Side-chain swaps in a minibinder against a bacterial cupin

The surface covered by the binder was a patchwork of strands, loops and a short helical stretch, where acidic side chains lay among aromatic and aliphatic ones. It belonged to a bacterial cupin type-2 domain-containing protein, possibly a single domain of it. The 78-residue minibinder met this surface mainly through its first helix, with its second helix reaching one edge. All structures and binding changes described here came from computation, and none was observed experimentally.

Target sequence: MNILHKEEGTKVELAEECTVLEYHLNDKDINVAVADINGRYPLEGRIVNEVCKEIGYIIEGEGIIVIEDQEIKLKKGSAVLINSGERYYWEGKMKMLISCTPEWYPEQHRDVE

Starting binder sequence: NNEEIEKLMKRVQRKFYKQKRALAFMIRRAMWRNRKTENEEEKRIYAAIKDELQAILDVVKAESKRFDELVEKYRASQ

Here is the predicted structure of the unmutated complex.
Amino acid sequence: MNILHKEEGTKVELAEECTVLEYHLNDKDINVAVADINGRYPLEGRIVNEVCKEIGYIIEGEGIIVIEDQEIKLKKGSAVLINSGERYYWEGKMKMLISCTPEWYPEQHRDVE
Amino acid sequence: NNEEIEKLMKRVQRKFYKQKRALAFMIRRAMWRNRKTENEEEKRIYAAIKDELQAILDVVKAESKRFDELVEKYRASQ
């Protein structure tokens, strides 16, 4: 199946400050989710994808992303590309589309300092 | 003095956060593996693991909230 409506998504609470709705479209090359961030995510340290590239697109709200040594302001309509190996955190009150290539999987994703 | 109490309270809060986050990630992995496997017995096992981890996470979240409330009461009394 190549289409899922919002009601068919899987809601996953990653932390109090971050809930994602995962759309399981079943493709090995790409995936999509919608994240709701309210605060700093993760609360401490950073996250990294060791394999996947990630695009974040801000649907609503505003905040920042800190990637490596850069702090970047984000607002509705901002798009950010996060390369594999880059260590980042989000902060703000934001809803965003998240897409990864290849398909996101848990073993390539880590918490880091 | 308040300094030592504050250090201990912050350390406990950090331990709660780390536990909640670790449990959330284990739940996400179990859900992902449940979805990906074609083996029906494995699907049942991953669902059971996810349910047990969720029950544990719910308890940790409740205790974390109680501890945060105690911290706020302490700070308000200082």

Each mutant was made from, and compared with, the best design up to that point, called the working design. Swaps always refer to the binder.

The first mutant changed arginine 21 to tryptophan. This first-helix arginine had hydrogen-bonded to the target's Tyr41 and formed a salt bridge with Asp111, resting against both. The swap was predicted to be damaging. No reliable bound arrangement emerged, perhaps because a bulky, neutral indole could not replace the charge pairing.

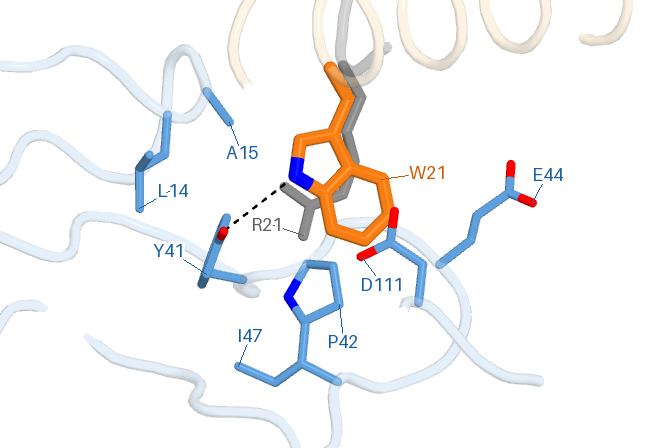
Arginine 21 to tryptophan near Tyr41 and Asp111, with the old side chain gray, the new one orange and target residues blue. Throughout, dashed lines are the polar contacts of just the one model drawn; only those that persist from model to model count as bonds in the text.

Alanine 24 to glutamine was paired with methionine 31 to phenylalanine, both in the first helix. The alanine had sat against the target's Leu14, while the methionine only grazed Thr10 and Val12. Predicted affinity fell sharply. The complex could not be modelled with confidence; crowding at Leu14 was plausible, although either enlargement could have been responsible.

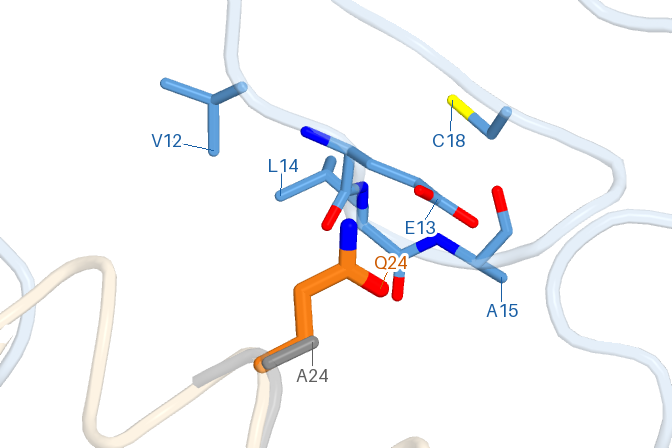
Alanine 24 to glutamine, overlaid on the earlier design's pose, beside the target's Val12, Leu14 and Ala15.

Another mutant combined arginine 28 to tyrosine with methionine 31 to glutamine. The arginine had lain across the target's Val12, Leu14 and Trp104 and paired with Glu22, near the methionine's marginal contacts. Together the swaps were predicted to be tolerated, without displacing the working design. Tyrosine covered the same hydrophobic patch and hydrogen-bonded to Glu22, apparently substituting for the salt bridge, while glutamine made no lasting contact.

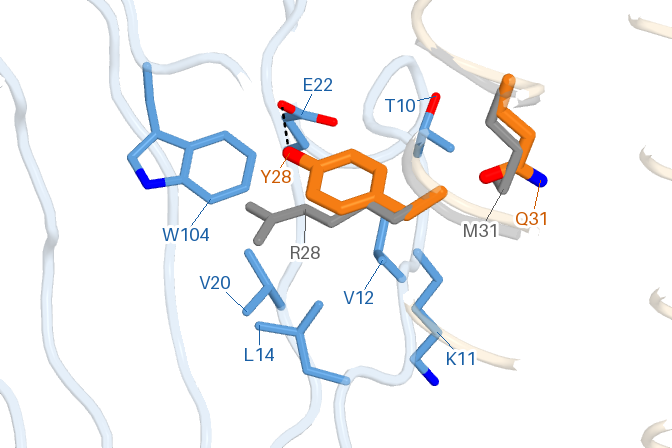
Arginine 28 to tyrosine and methionine 31 to glutamine, with the target's Thr10, Val12, Leu14, Glu22 and Trp104.

Arginine 29 to glutamine came with lysine 61 to isoleucine. The arginine had leaned on the target's Pro106, and the second-helix lysine had formed a salt bridge with Glu13. This mutant was predicted to bind worse. Glutamine still reached Pro106, but isoleucine lost touch with the target, making the missing salt bridge a likely, though unisolated, cause.

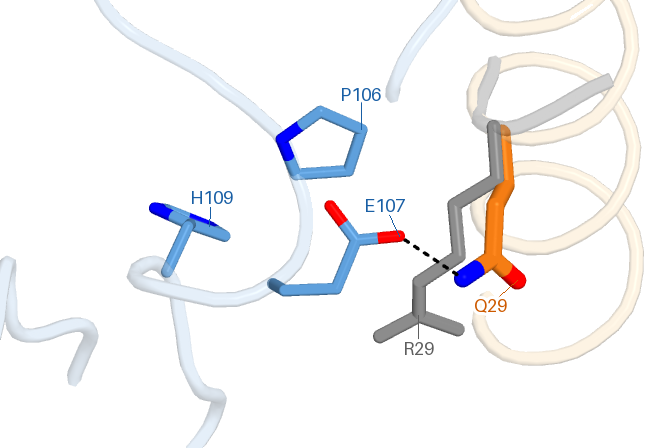
Arginine 29 to glutamine beside the target's Pro106, Glu107 and His109.

Lysine 36 to arginine and lysine 61 to arginine altered the partners of the target's Glu103 and Glu13, respectively. Predicted affinity was essentially unchanged, and the swaps were not retained. Both salt bridges survived, suggesting that either positive side chain could serve these glutamates.

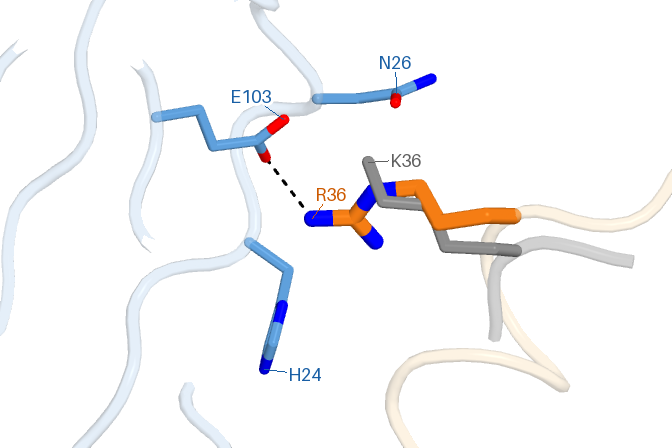
Lysine 36 to arginine near the target's His24, Asn26 and Glu103.

Alanine 24 to histidine was tried with tryptophan 32 to methionine. The alanine had faced the target's Leu14, and the tryptophan had rested on Tyr105 and Pro106. The pair was expected to reduce affinity severely. No dependable pose was found. Histidine may have been too large, and methionine lacked a flat face for the target's rings, but these effects could not be separated.

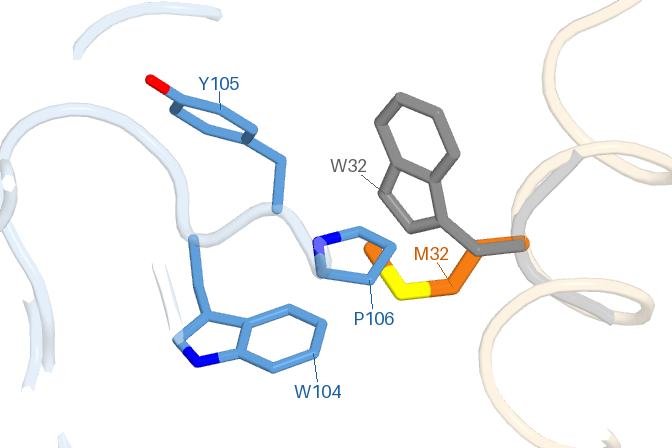
Tryptophan 32 to methionine, overlaid on the earlier design's pose, with the target's Trp104, Tyr105 and Pro106.

Arginine 21 to glycine and arginine 29 to leucine replaced the residues touching, respectively, the target's Tyr41 and Asp111 and its Pro106. The combination was predicted to be damaging. Leucine maintained the proline contact, whereas glycine engaged nothing. Alongside the tryptophan result, this suggested that Arg21's polar interactions mattered.

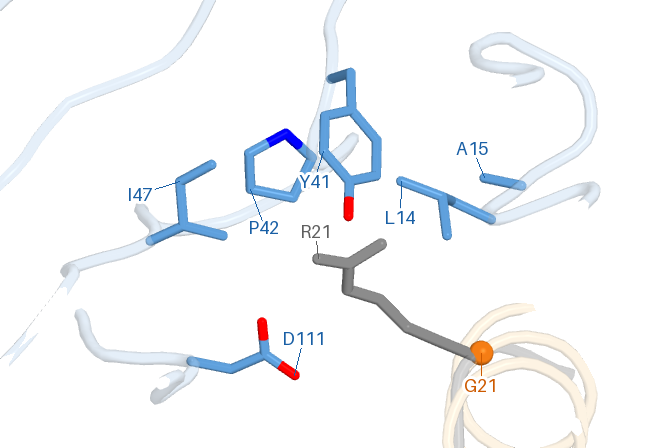
Arginine 21 to glycine near the target's Tyr41, Pro42 and Asp111.

Lysine 20 to glutamate accompanied a repeat of arginine 29 to glutamine. The first-helix lysine had only brushed the target's Glu16, while the arginine lay against Pro106. Predicted affinity fell. Glutamine kept that contact and hydrogen-bonded to Glu107, but the new glutamate found no partner and the binder's Ala24 left Leu14. Replacing positive charge with negative beside an acidic surface may have contributed.

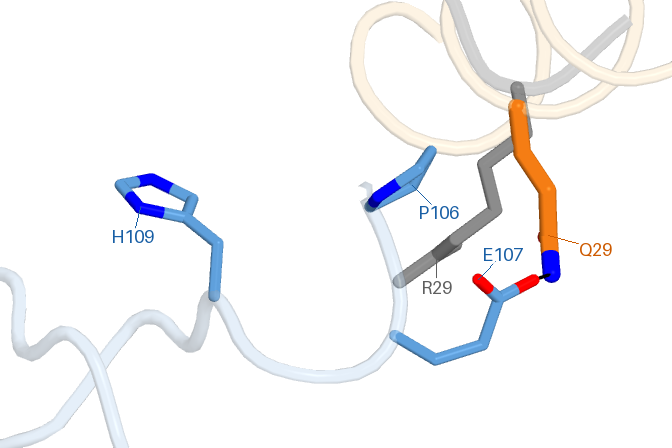
Arginine 29 to glutamine with the target's Pro106, Glu107 and His109.

Phenylalanine 25 to leucine was combined with arginine 35 to aspartate. In the first helix, the phenylalanine had contacted the target's His109, and the arginine had packed against and hydrogen-bonded to His24. The mutant was predicted to bind about as well, and was set aside. Leucine merely skimmed Asp111, aspartate preserved both His24 interactions, and the binder's Trp32 gained contact with Trp104. Position 35 apparently did not require positive charge.

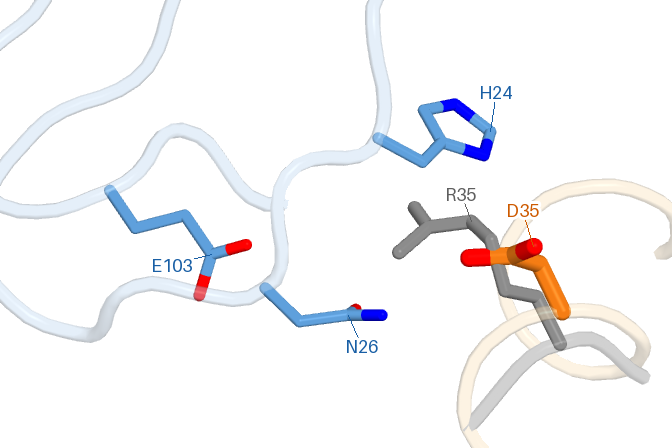
Arginine 35 to aspartate beside the target's His24, Asn26 and Glu103.

Lysine 20 to tyrosine, made alone, replaced the faint contact with the target's Glu16. It was predicted to be tolerated but brought no clear gain, so lysine stayed. The ring settled against Leu14 and Ala15, illustrating that added contact need not raise predicted affinity.

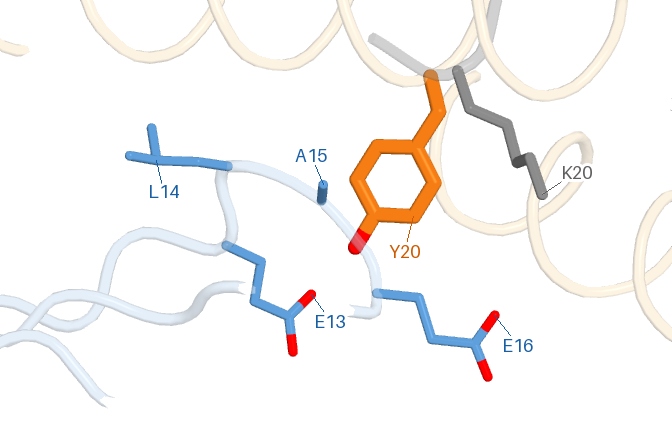
Lysine 20 to tyrosine along the target's Glu13, Leu14, Ala15 and Glu16.

Tryptophan 32 to phenylalanine and arginine 35 to alanine altered the residues meeting the target's Tyr105 and Pro106 and its His24, respectively. The pair was predicted to be advantageous and entered the working design. Phenylalanine retained the ring contacts; alanine still touched His24, and its backbone hydrogen-bonded to Asn26. Nearby, the binder's Phe25 reached Leu14, and Arg28 shifted from Val12 toward Glu22. Smaller side chains may have let the helix sit more closely, though neither swap was tested alone.

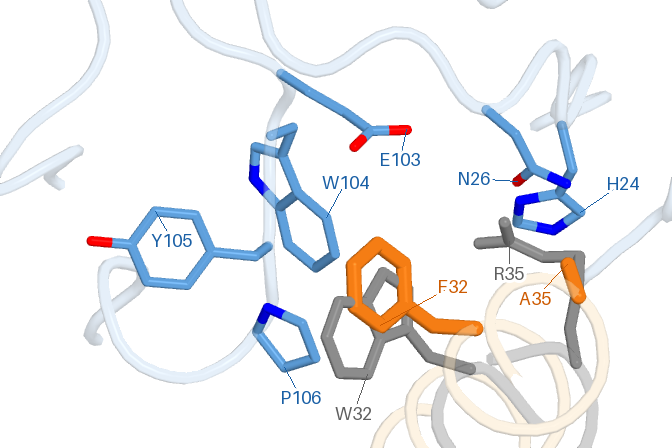
Tryptophan 32 to phenylalanine and arginine 35 to alanine, with the target's His24, Asn26, Tyr105 and Pro106.

Methionine 31 to asparagine changed a residue that by now rested on the target's Thr10. Predicted affinity rose, and the swap was kept. Asparagine held the same contact, while the binder's Phe25 gained Trp104 and Ile27 gained Val12. A shorter side chain may have eased the neighbouring packing, consistent with the lack of benefit in mutants carrying glutamine or phenylalanine here.

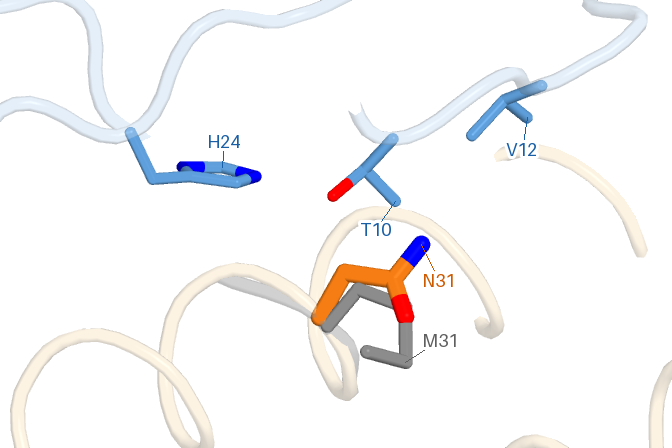
Methionine 31 to asparagine near the target's Thr10, Val12 and His24.

Asparagine 1 to methionine was joined by arginine 33 to tyrosine. The asparagine, in the terminal loop, had no persistent target contact; the first-helix arginine had formed a salt bridge with Glu107. This mutant was predicted to bind better and became the working design. Tyrosine hydrogen-bonded to Glu107, methionine stayed clear of the target, and the binder's Ile27 lost Val12. Location made tyrosine the likelier contributor, although the contacts did not explain why this exchange should help.

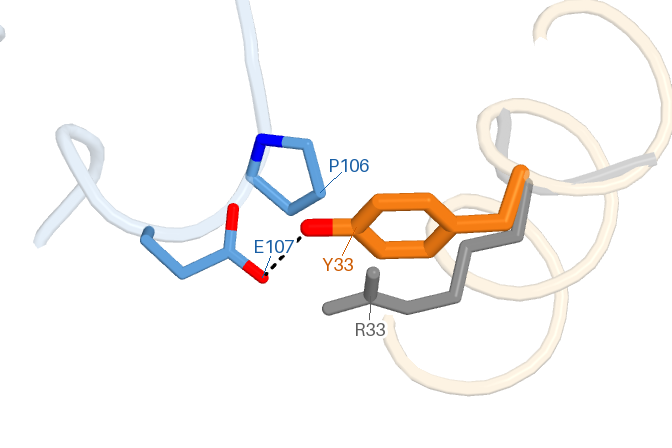
Arginine 33 to tyrosine beside the target's Pro106 and Glu107.

Arginine 28 to histidine replaced a side chain that lay on the target's Leu14, Glu22 and Trp104 and was charge-paired with Glu22. The swap was predicted to be highly damaging. Histidine kept those neighbours and added Val12, but a hydrogen bond replaced the salt bridge. The binder's Tyr17 loosened from Ala15 and Glu17, and Asn31 left Thr10, although Arg21 gained contacts with Leu14 and Asp111. Since neutral tyrosine had been tolerated in an earlier background, histidine's shorter reach was a better guess than lost charge alone.

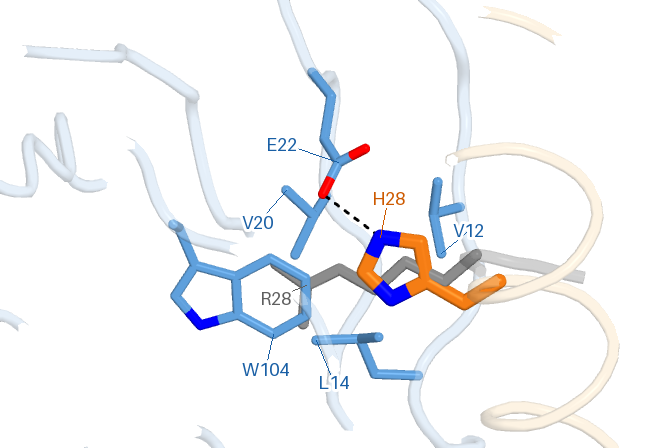
Arginine 28 to histidine among the target's Val12, Leu14, Val20, Glu22 and Trp104.

Arginine 29 to glycine was coupled with lysine 61 to arginine. At this stage Arg29 touched the target's Pro106 and paired with Glu107, while Lys61 paired with Glu13. The swaps were expected to enhance affinity and were carried forward. Glycine scarcely reached Pro106, but the binder's Tyr33 now packed there. Arg61 kept the salt bridge, lay against Glu13 and hydrogen-bonded to its backbone. Both room for tyrosine and a fuller grip on Glu13 were plausible reasons, though Arg61 had previously appeared in a mutant with no predicted gain.

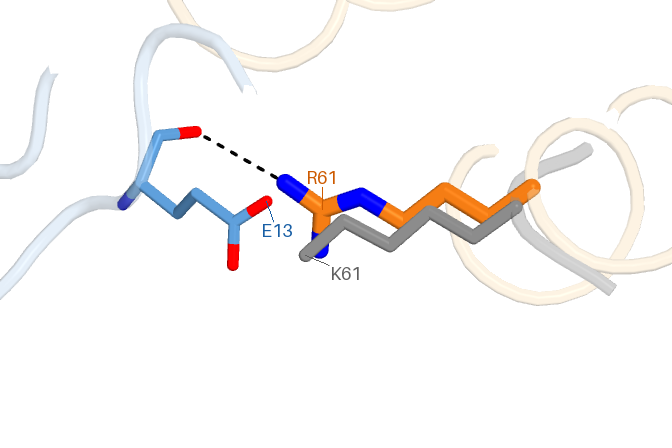
Lysine 61 to arginine at the target's Glu13.

Tyrosine 33 to phenylalanine was made with arginine 61 to glutamine. The tyrosine had packed on the target's Pro106 and Glu107 and hydrogen-bonded to the latter; the arginine had held Glu13 by side chain and backbone. Predicted affinity fell steeply. Phenylalanine retained only Pro106, and glutamine hardly reached Glu13. Losing polar links to both glutamates probably explained the drop, in unknown proportions.

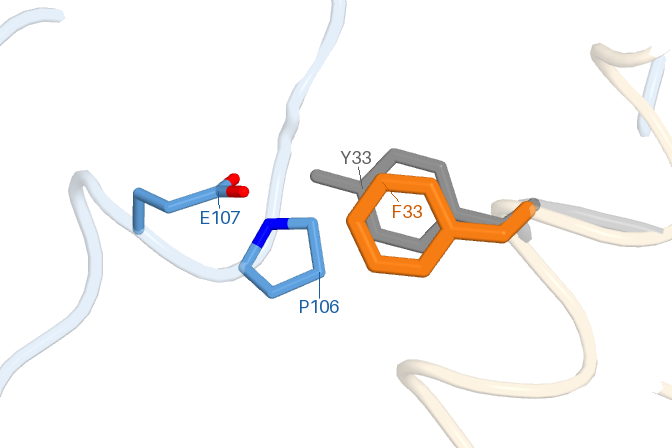
Tyrosine 33 to phenylalanine beside the target's Pro106 and Glu107.

The best design overall therefore carried Met1, Gly29, Asn31, Phe32, Tyr33, Ala35 and Arg61. It was predicted to bind far better than the starting design, with a confidently modelled interface.

Final binder sequence: MNEEIEKLMKRVQRKFYKQKRALAFMIRGANFYNAKTENEEEKRIYAAIKDELQAILDVVRAESKRFDELVEKYRASQ

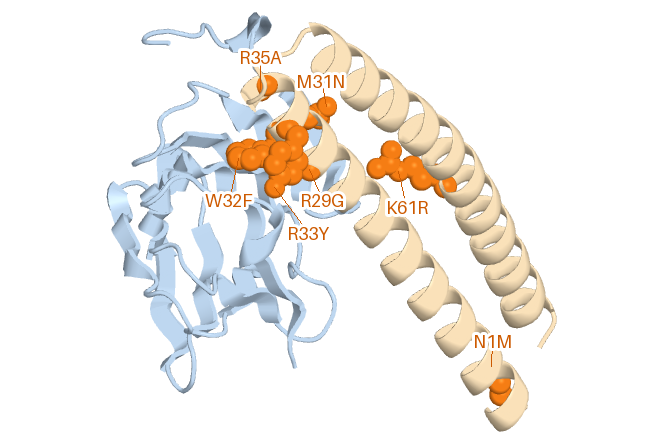
The final complex, with the target pale blue, the binder pale orange and side chains differing from the start as orange spheres.

The predictions favored a helix that met the target's carboxylates with long polar side chains and its rings with aromatic ones. Binder Arg21 served Tyr41 and Asp111, Arg28 spanned Glu22 and Trp104, and positive residues at 36 and 61 paired with Glu103 and Glu13. Phe32 covered Tyr105 and Pro106, while Tyr33 combined packing on Pro106 with a hydrogen bond to Glu107. Phe25 lay on Trp104, Pro106 and His109, though a mutant with leucine there was tolerated. Arg14, at Glu44, and Tyr17, at Glu17 and Leu43, also carried the interface but were never varied.

Between these anchors, the predictions favored small residues: alanine at 24 against Leu14, glycine at 29, asparagine at 31 and alanine at 35. They argued against replacing Arg21 or shortening Arg28 to histidine and, less directly because the swaps came in pairs, against bulk at 24, acid at 20, and loss of the ring at 32, the hydroxyl at 33 or the positive charge at 61.